# A helical minibinder against the DUF7668 domain-containing protein

A surface made of carboxylates, a few basic groups and scattered aromatic rings is an awkward thing to bind. Its polar groups are already well served by water, and a partner must repay each one it buries with a suitably placed charge or hydrogen bond. This was the problem posed by the DUF7668 domain-containing protein from Micromonospora, at a site spanning several strands, nearby loops and the C-terminus.

Target sequence: MTAADLPARFRPVIEQVVERIAAGDFAGLARDYSRSGQDLGLWAREHPATFIPMPPEAWHHVDAYFLADHGVWKVDVDLWSQEEGRSDMTLQVKVWEEADAIKLTIDDLHTL

Starting minibinder, 94 residues: MSPREQFRAFLRRKGLSESDVYFDKEKGALVVGGVEVKISEFRERIRKRAAERYRFELEEKLDKLEETGSLSPEDMRLIIRLADRVRRARARRQ

In silico complex, binder last:
Amino acid sequence: MTAADLPARFRPVIEQVVERIAAGDFAGLARDYSRSGQDLGLWAREHPATFIPMPPEAWHHVDAYFLADHGVWKVDVDLWSQEEGRSDMTLQVKVWEEADAIKLTIDDLHTL
Amino acid sequence: MSPREQFRAFLRRKGLSESDVYFDKEKGALVVGGVEVKISEFRERIRKRAAERYRFELEEKLDKLEETGSLSPEDMRLIIRLADRVRRARARRQ
């Protein structure tokens, strides 16, 4: 049994990141979750939209993959906006557990 | 989970099998669940919508798809996601 959906315990931290994107808190996200060299605010402005918190249906379109070599989940989350519903903007994160704490890093925020 | 298994799981979540996804060289199109997306449509989408920092990489993957008819499982997932964006853009033009 190697196929699995993202465990539900990782959803709240992902939802919180998306909520902060919708609130425009890119400085806070960068401080808390970004790696060196990322400019989340600039990346979000590449495709300006009125992003919203994740609607319940958003989880039907999330793709998650467990990377066994590193013990982390790679998660692709399409953002939703008032203008388009499911937008072209995708948030890519890694999530894992470490010492009973849930951890997250932001890998990318981009359009295709 | 291996990249191939991840790709199959990705397709299964969309109601597809691996046989539902193939490149048709005569048409110059990727077929996904019976829906054709031409290489030219992908390139137009990339020029109009893709972040500038990804355009070169995406163009290279399309070149490889057109030349060889296949991509790695990870790249194929990416291209199928791009095909979905082309399809959604078509629907908005009505």

All structures and effects on binding described here came from computation, not experiment.

In the starting model, binder helix 1 lay against target D63 and Y65. Helix 2, the following loop and helix 3 met the target's C-terminal residues, while helix 4 ran from target Y65 to R86. Each step mutated the parent, meaning the best design up to that point, and was judged against it.

## Helices 1 and 4

In step 1, R13V was predicted to be deleterious, and the parent stayed. On binder helix 1, the arginine had formed a salt bridge with target D63 and a hydrogen bond to the V62 backbone. Valine only rested against target T2, and that small nonpolar contact probably could not replace the polar ones.

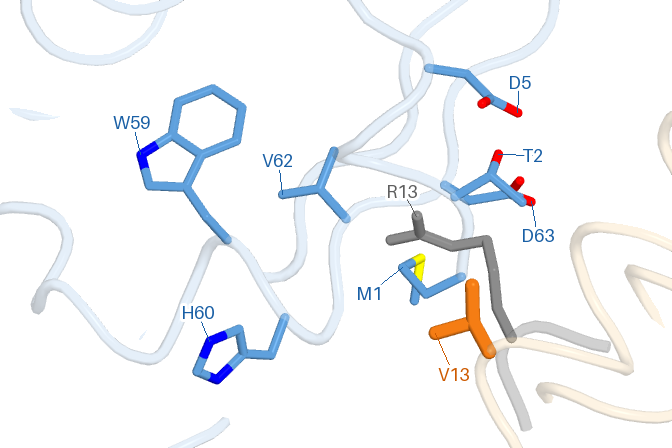
R13V near target T2, V62 and D63, with the old side chain gray, the new one orange and target residues blue. Only one of the repeated predictions is pictured each time, with dashes for its possible hydrogen bonds; the description keeps to bonds found in a majority of the models.

Step 2, F10L+D84R, greatly reduced predicted binding and was discarded. Binder F10 had lain against target D63 and Y65, which the smaller leucine scarcely reached. On helix 4, binder D84 had paired with target R86, and arginine put a positive charge beside another. Both poorer packing and repulsion were plausible causes, but their shares could not be separated.

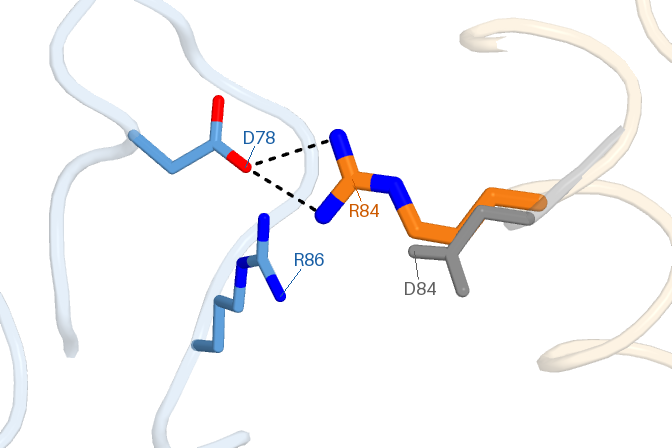
D84R with target D78 and R86.

## The loop between helices 2 and 3

With A51H, in step 3, predicted affinity was lower, so alanine remained. Histidine kept the backbone hydrogen bond to target T111, packed against target W43 and E46, and hydrogen-bonded to E46. However, binder R53 lost its links to target E46 and the L109 backbone, and binder A50 left target L112. The larger side chain may have cost its neighbours more than it added.

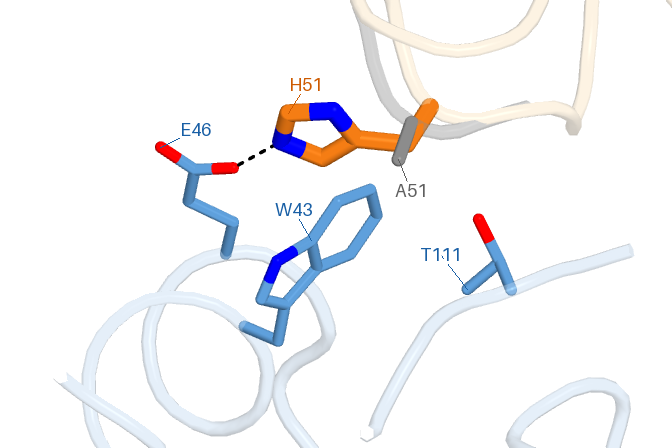
A51H with target W43, E46 and T111.

Next door, A50H in step 4 was predicted to destabilize the complex and was dropped. The alanine had sat against target L112, whereas histidine only grazed target E46. Binder R49 also lost its salt bridge to target E84 and its backbone hydrogen bond to T111, suggesting that the loop had to shift to accommodate the ring.

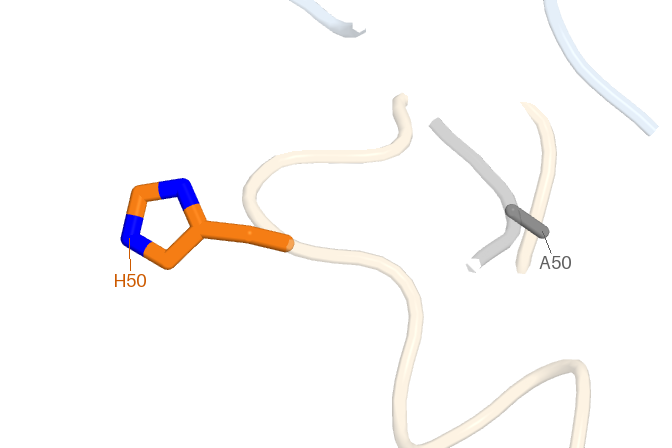
A50H, with the old binder overlaid on the new pose and no target residue near enough to draw.

## Helix 4 and the target's R86 loop

In step 5, D84E+R85H was predicted to be beneficial, and it became the parent. Binder E84 kept the salt bridge to target R86 and, being a methylene longer, also packed against it. Binder R85 had paired with target D78 and hydrogen-bonded to T90; histidine instead hydrogen-bonded to D78 and lay against target R86 and D88. Elsewhere, binder E74 gained a salt bridge to target K74, while binder R13 lost its own to D63. A closer fit to the loop may explain the gain, though neither mutation was tested alone.

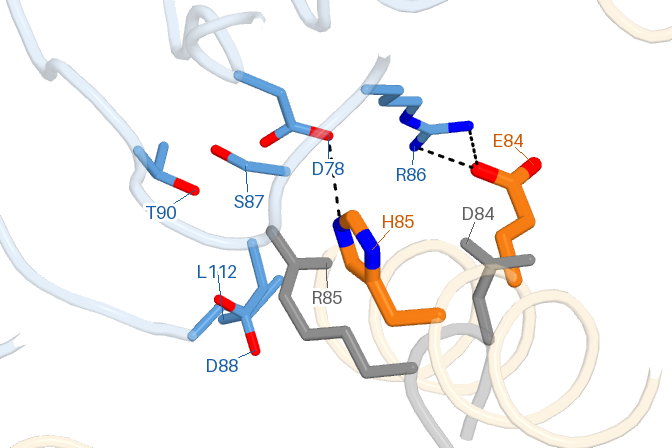
D84E+R85H with target D78, R86, D88 and T90.

The R88Y variant of step 6 was predicted to bind more weakly and was not kept. Near the end of helix 4, binder R88 had hydrogen-bonded to the backbone of target E84 and R86. Tyrosine preserved the packing on R86 but not those bonds, presumably because it could not match the way a flexible arginine presents donors to backbone carbonyls.

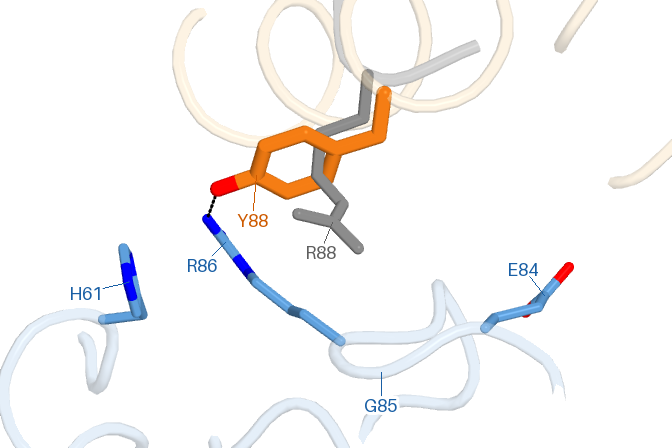
R88Y beside target E84, G85 and R86.

## Around the target's C-terminus

Step 7, R45V, was predicted to be strongly deleterious and was rejected. From helix 2, binder R45 had formed a salt bridge with target D88, and valine exchanged this for contact with target L112. Binder E74 and R77 also lost salt bridges, to target K74 and D63 respectively. Nonpolar contact here was apparently a poor substitute for a charge.

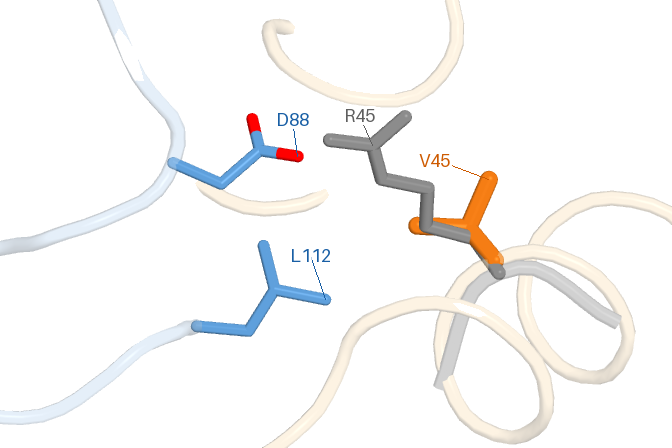
R45V with target D88 and L112.

Predicted affinity was much lower for R49I+Y54M in step 8, and the parent stood. On helix 2, binder R49 had paired with target D88, packed and hydrogen-bonded with H47, and bonded to H47 and T111 through its backbone. Isoleucine merely touched target L112, and binder A51 lost its hydrogen bond to T111. On helix 3, methionine retained the tyrosine's contact with target H110. The contacts pointed toward position 49 without excluding a cost at 54.

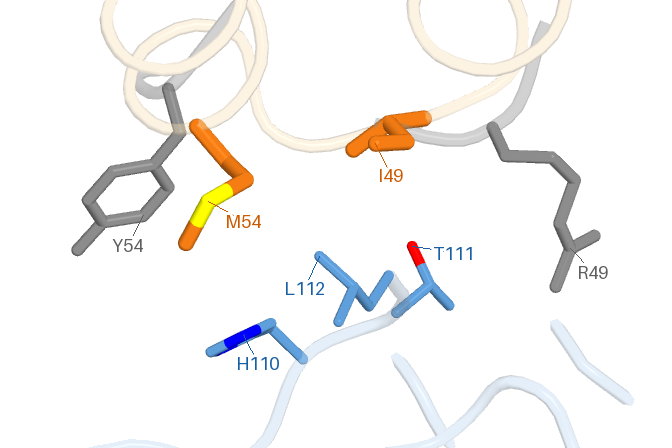
R49I+Y54M near target H110, T111 and L112, with the old binder overlaid on the new pose.

In step 9, R49L+E74G sharply reduced predicted binding and was set aside. Leucine rested on target T111 but made none of the arginine's polar contacts, and the backbone bond from binder A51 to T111 again disappeared. Glycine removed the salt bridge to target K74 and may also have loosened helix 4. Either mutation could have contributed.

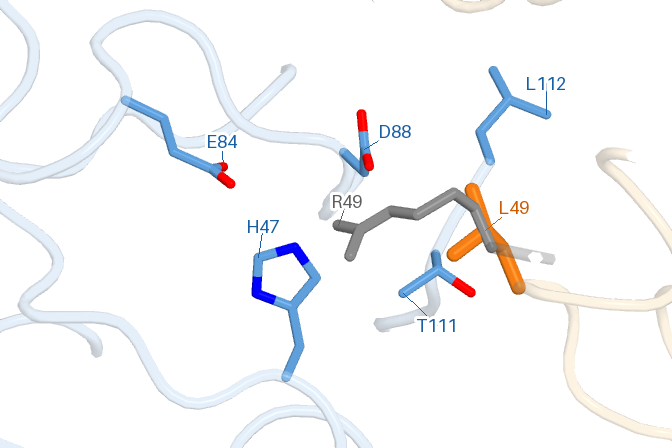
R49L with target H47, D88, T111 and L112.

Y54K+R81Y, in step 10, was predicted to destabilize the complex severely and was not carried forward. Binder Y54 had packed against target H110, while binder R81 on helix 4 had bridged target D76 and D78. The variant adopted a different pose, with lysine reaching target D88, T111 and L112, and the new tyrosine meeting D108 and H110. Losing the charge opposite the acidic pair may have encouraged this move, but the new lysine could also have driven it.

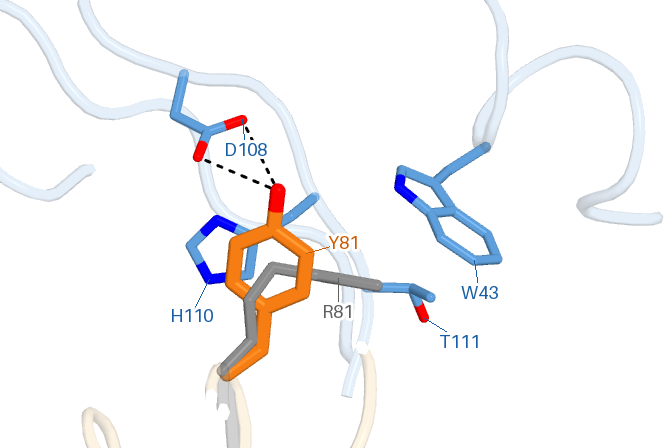
R81Y near target W43, D108 and H110, with the old binder overlaid on the new pose.

In step 11, R45K improved predicted binding and gave the next parent. Lysine kept the salt bridge to target D88, packed against that residue and added a hydrogen bond to the target L112 backbone. Taken with the valine result, this suggested that the position needed a positive charge, and that a compact ammonium group fitted better than a broad guanidinium.

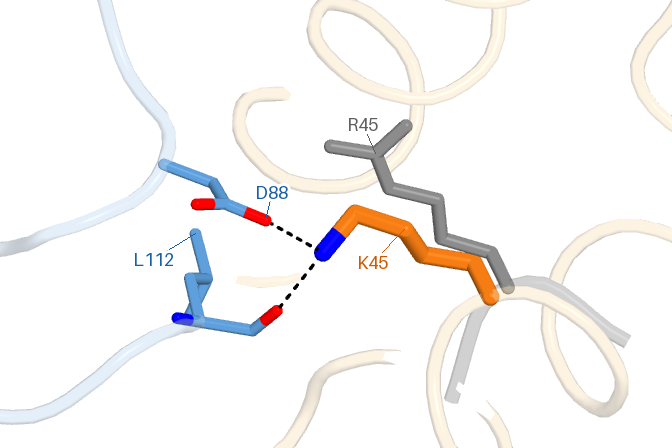
R45K with target D88 and L112.

Step 12 tested R49I alone, and predicted affinity was far lower, so arginine stayed. Contacts with target H47, D88 and T111 again gave way to packing on L112. Binder K45 and A51 also lost their hydrogen bonds to target L112 and T111. The mutation was thus sufficient for a large loss without Y54M, probably because R49 organized the surrounding polar network.

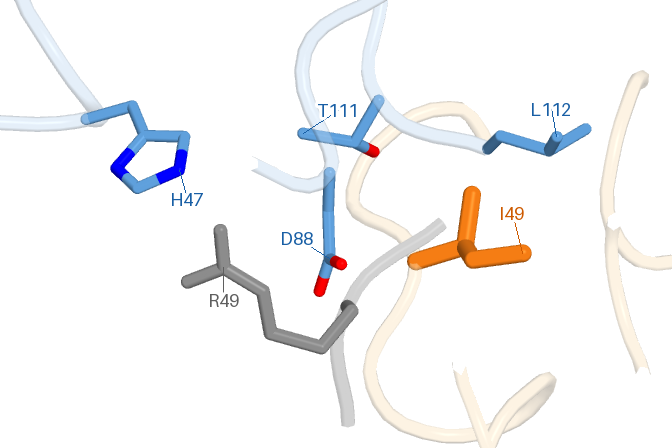
R49I with target H47, D88, T111 and L112.

## The strand face around target D63 and Y65

In step 13, R13H+R81Y was predicted to be highly deleterious and was discarded. Binder R13 by then only skimmed the target, whereas R81 paired with target D76 and D78 and lay against L112. The variant could not be placed reliably, so there were no new contacts to interpret. Both variants containing R81Y fared badly, which implicated that mutation without isolating it.

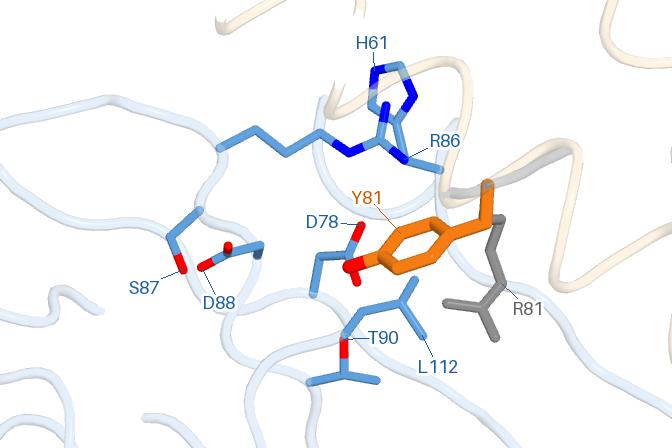
R81Y near target D78, D88, T90 and L112, with the variant overlaid on the earlier design's pose.

R77K, in step 14, greatly reduced predicted binding and was rejected. On helix 4, binder R77 had lain against target Y65 while pairing with D63. Lysine kept only the Y65 contact, and binder E84 and H85 lost their packing on target R86. The exchange favored at position 45 did not transfer, probably because engaging both ring and carboxylate took arginine's reach and flat head group.

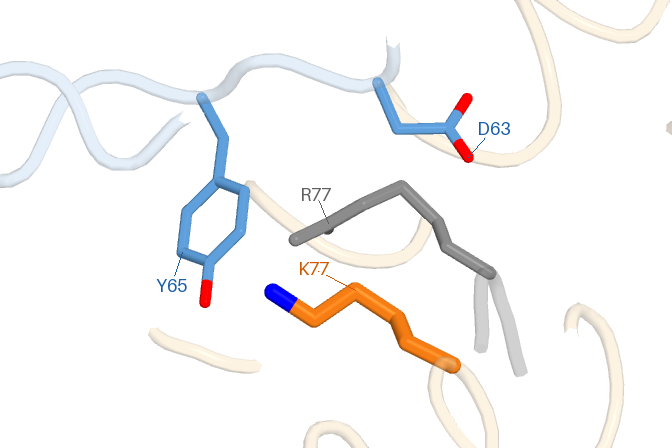
R77K with target D63 and Y65.

Step 15, E74Q, was predicted to stabilize the complex and was adopted. In the parent, binder E74 no longer paired with target K74 and only brushed Y65. Glutamine packed against that ring, and binder R77, a helical turn away, gained a hydrogen bond to the target A64 backbone. A neutral amide was probably easier to bring against an aromatic surface than an unpaired carboxylate.

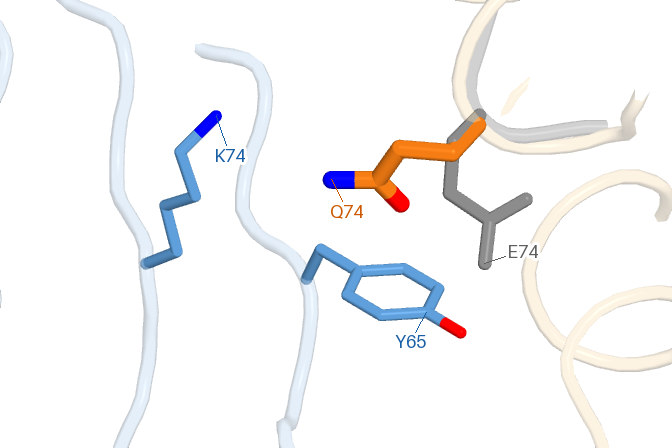
E74Q with target Y65 and K74.

## Helices 3 and 4

The R53E+E84D variant of step 16 was predicted to bind much more weakly and was dropped. Reversing the charge at binder position 53 replaced a salt bridge to target D108 with packing and a hydrogen bond to W43. Aspartate at binder position 84 still paired with target R86 but no longer packed against it, and binder K45 lost its bond to target L112. The charge reversal was a likely cause, though the shorter acid may have contributed.

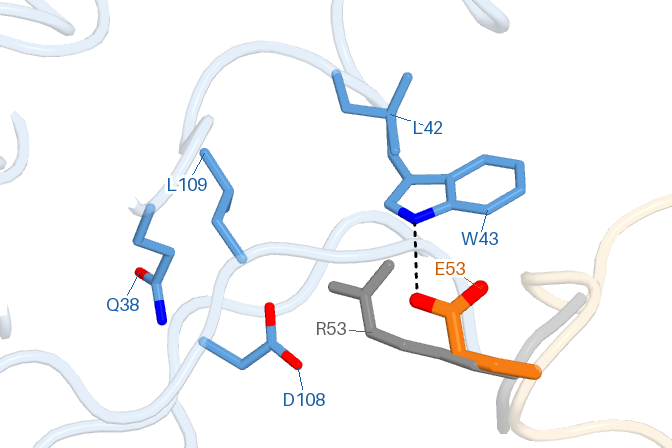
R53E with target W43, D108 and L109.

In step 17, L78M+L82W made predicted affinity far lower, and both leucines were retained. These helix 4 residues had packed against target L112. Methionine made no lasting target contact, while tryptophan stayed on L112, and binder Y54 and K45 lost their packing and hydrogen bond there, respectively. The bulky indole may have crowded the terminal leucine, but its effect could not be separated from the methionine's.

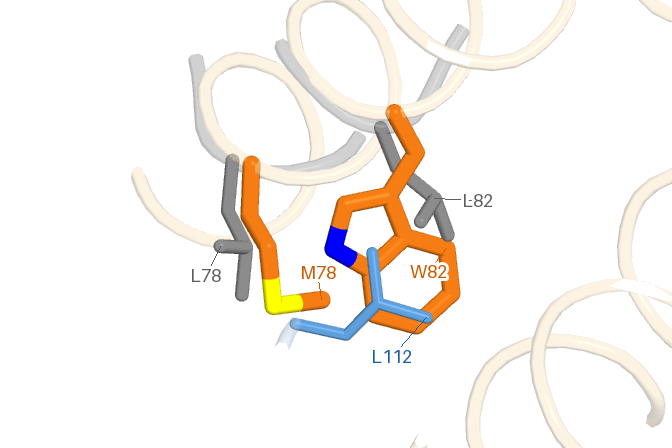
L78M+L82W with target L112.

## Helix 1 and the target's N-terminus

With R12V, in step 18, predicted binding was essentially unchanged, and the parent was kept. Binder R12 had leaned on target M1, whereas valine had no persistent partner. This contact with a probably mobile chain end seemed to contribute little.

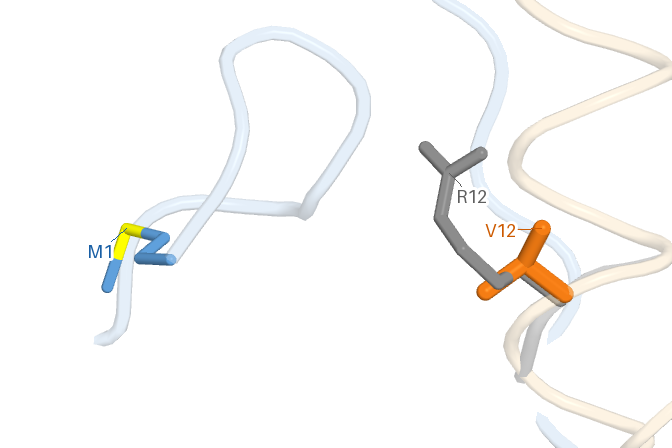
R12V with target M1.

## The whole interface

The best design was the one from step 15, carrying R45K+E74Q+D84E+R85H. It was predicted to bind far more tightly than the starting design, and its interface was modelled with confidence.

Final sequence: MSPREQFRAFLRRKGLSESDVYFDKEKGALVVGGVEVKISEFREKIRKRAAERYRFELEEKLDKLEETGSLSPQDMRLIIRLAEHVRRARARRQ

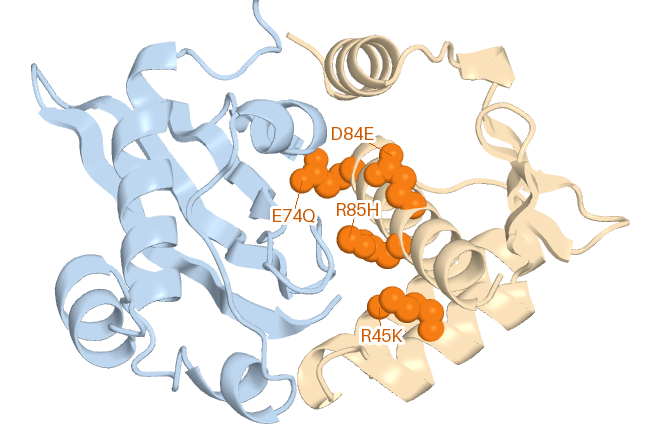
The final complex, with the target pale blue, the binder pale orange and side chains differing from the start as orange spheres.

The predictions favored a binder that met the target's carboxylates with positive side chains of the appropriate shape. The clearest cases were binder K45 and R49 at target D88, and binder R77 across target D63 and Y65. Binder R81 at target D76 and D78, and binder R53 at D108, fitted this pattern, though they were changed only in paired mutations.

Around these charges, the models preferred binder Q74 against target Y65, the binder E84 and H85 pair along the target R86 loop, and arginine at binder positions 13 and 88. Alanine did better than histidine at binder positions 50 and 51. Less directly, the results supported keeping binder F10 against target D63, and binder Y54, L78 and L82 around target L112.

The predictions argued against trading salt bridges for aliphatic contact, enlarging the loop alanines or assuming that lysine and arginine were interchangeable. More tentatively, they disfavored like charges opposite target R86 or D108 and extra bulk beside L112. The changes they favored were modest ones that kept existing polar partners while adding close packing.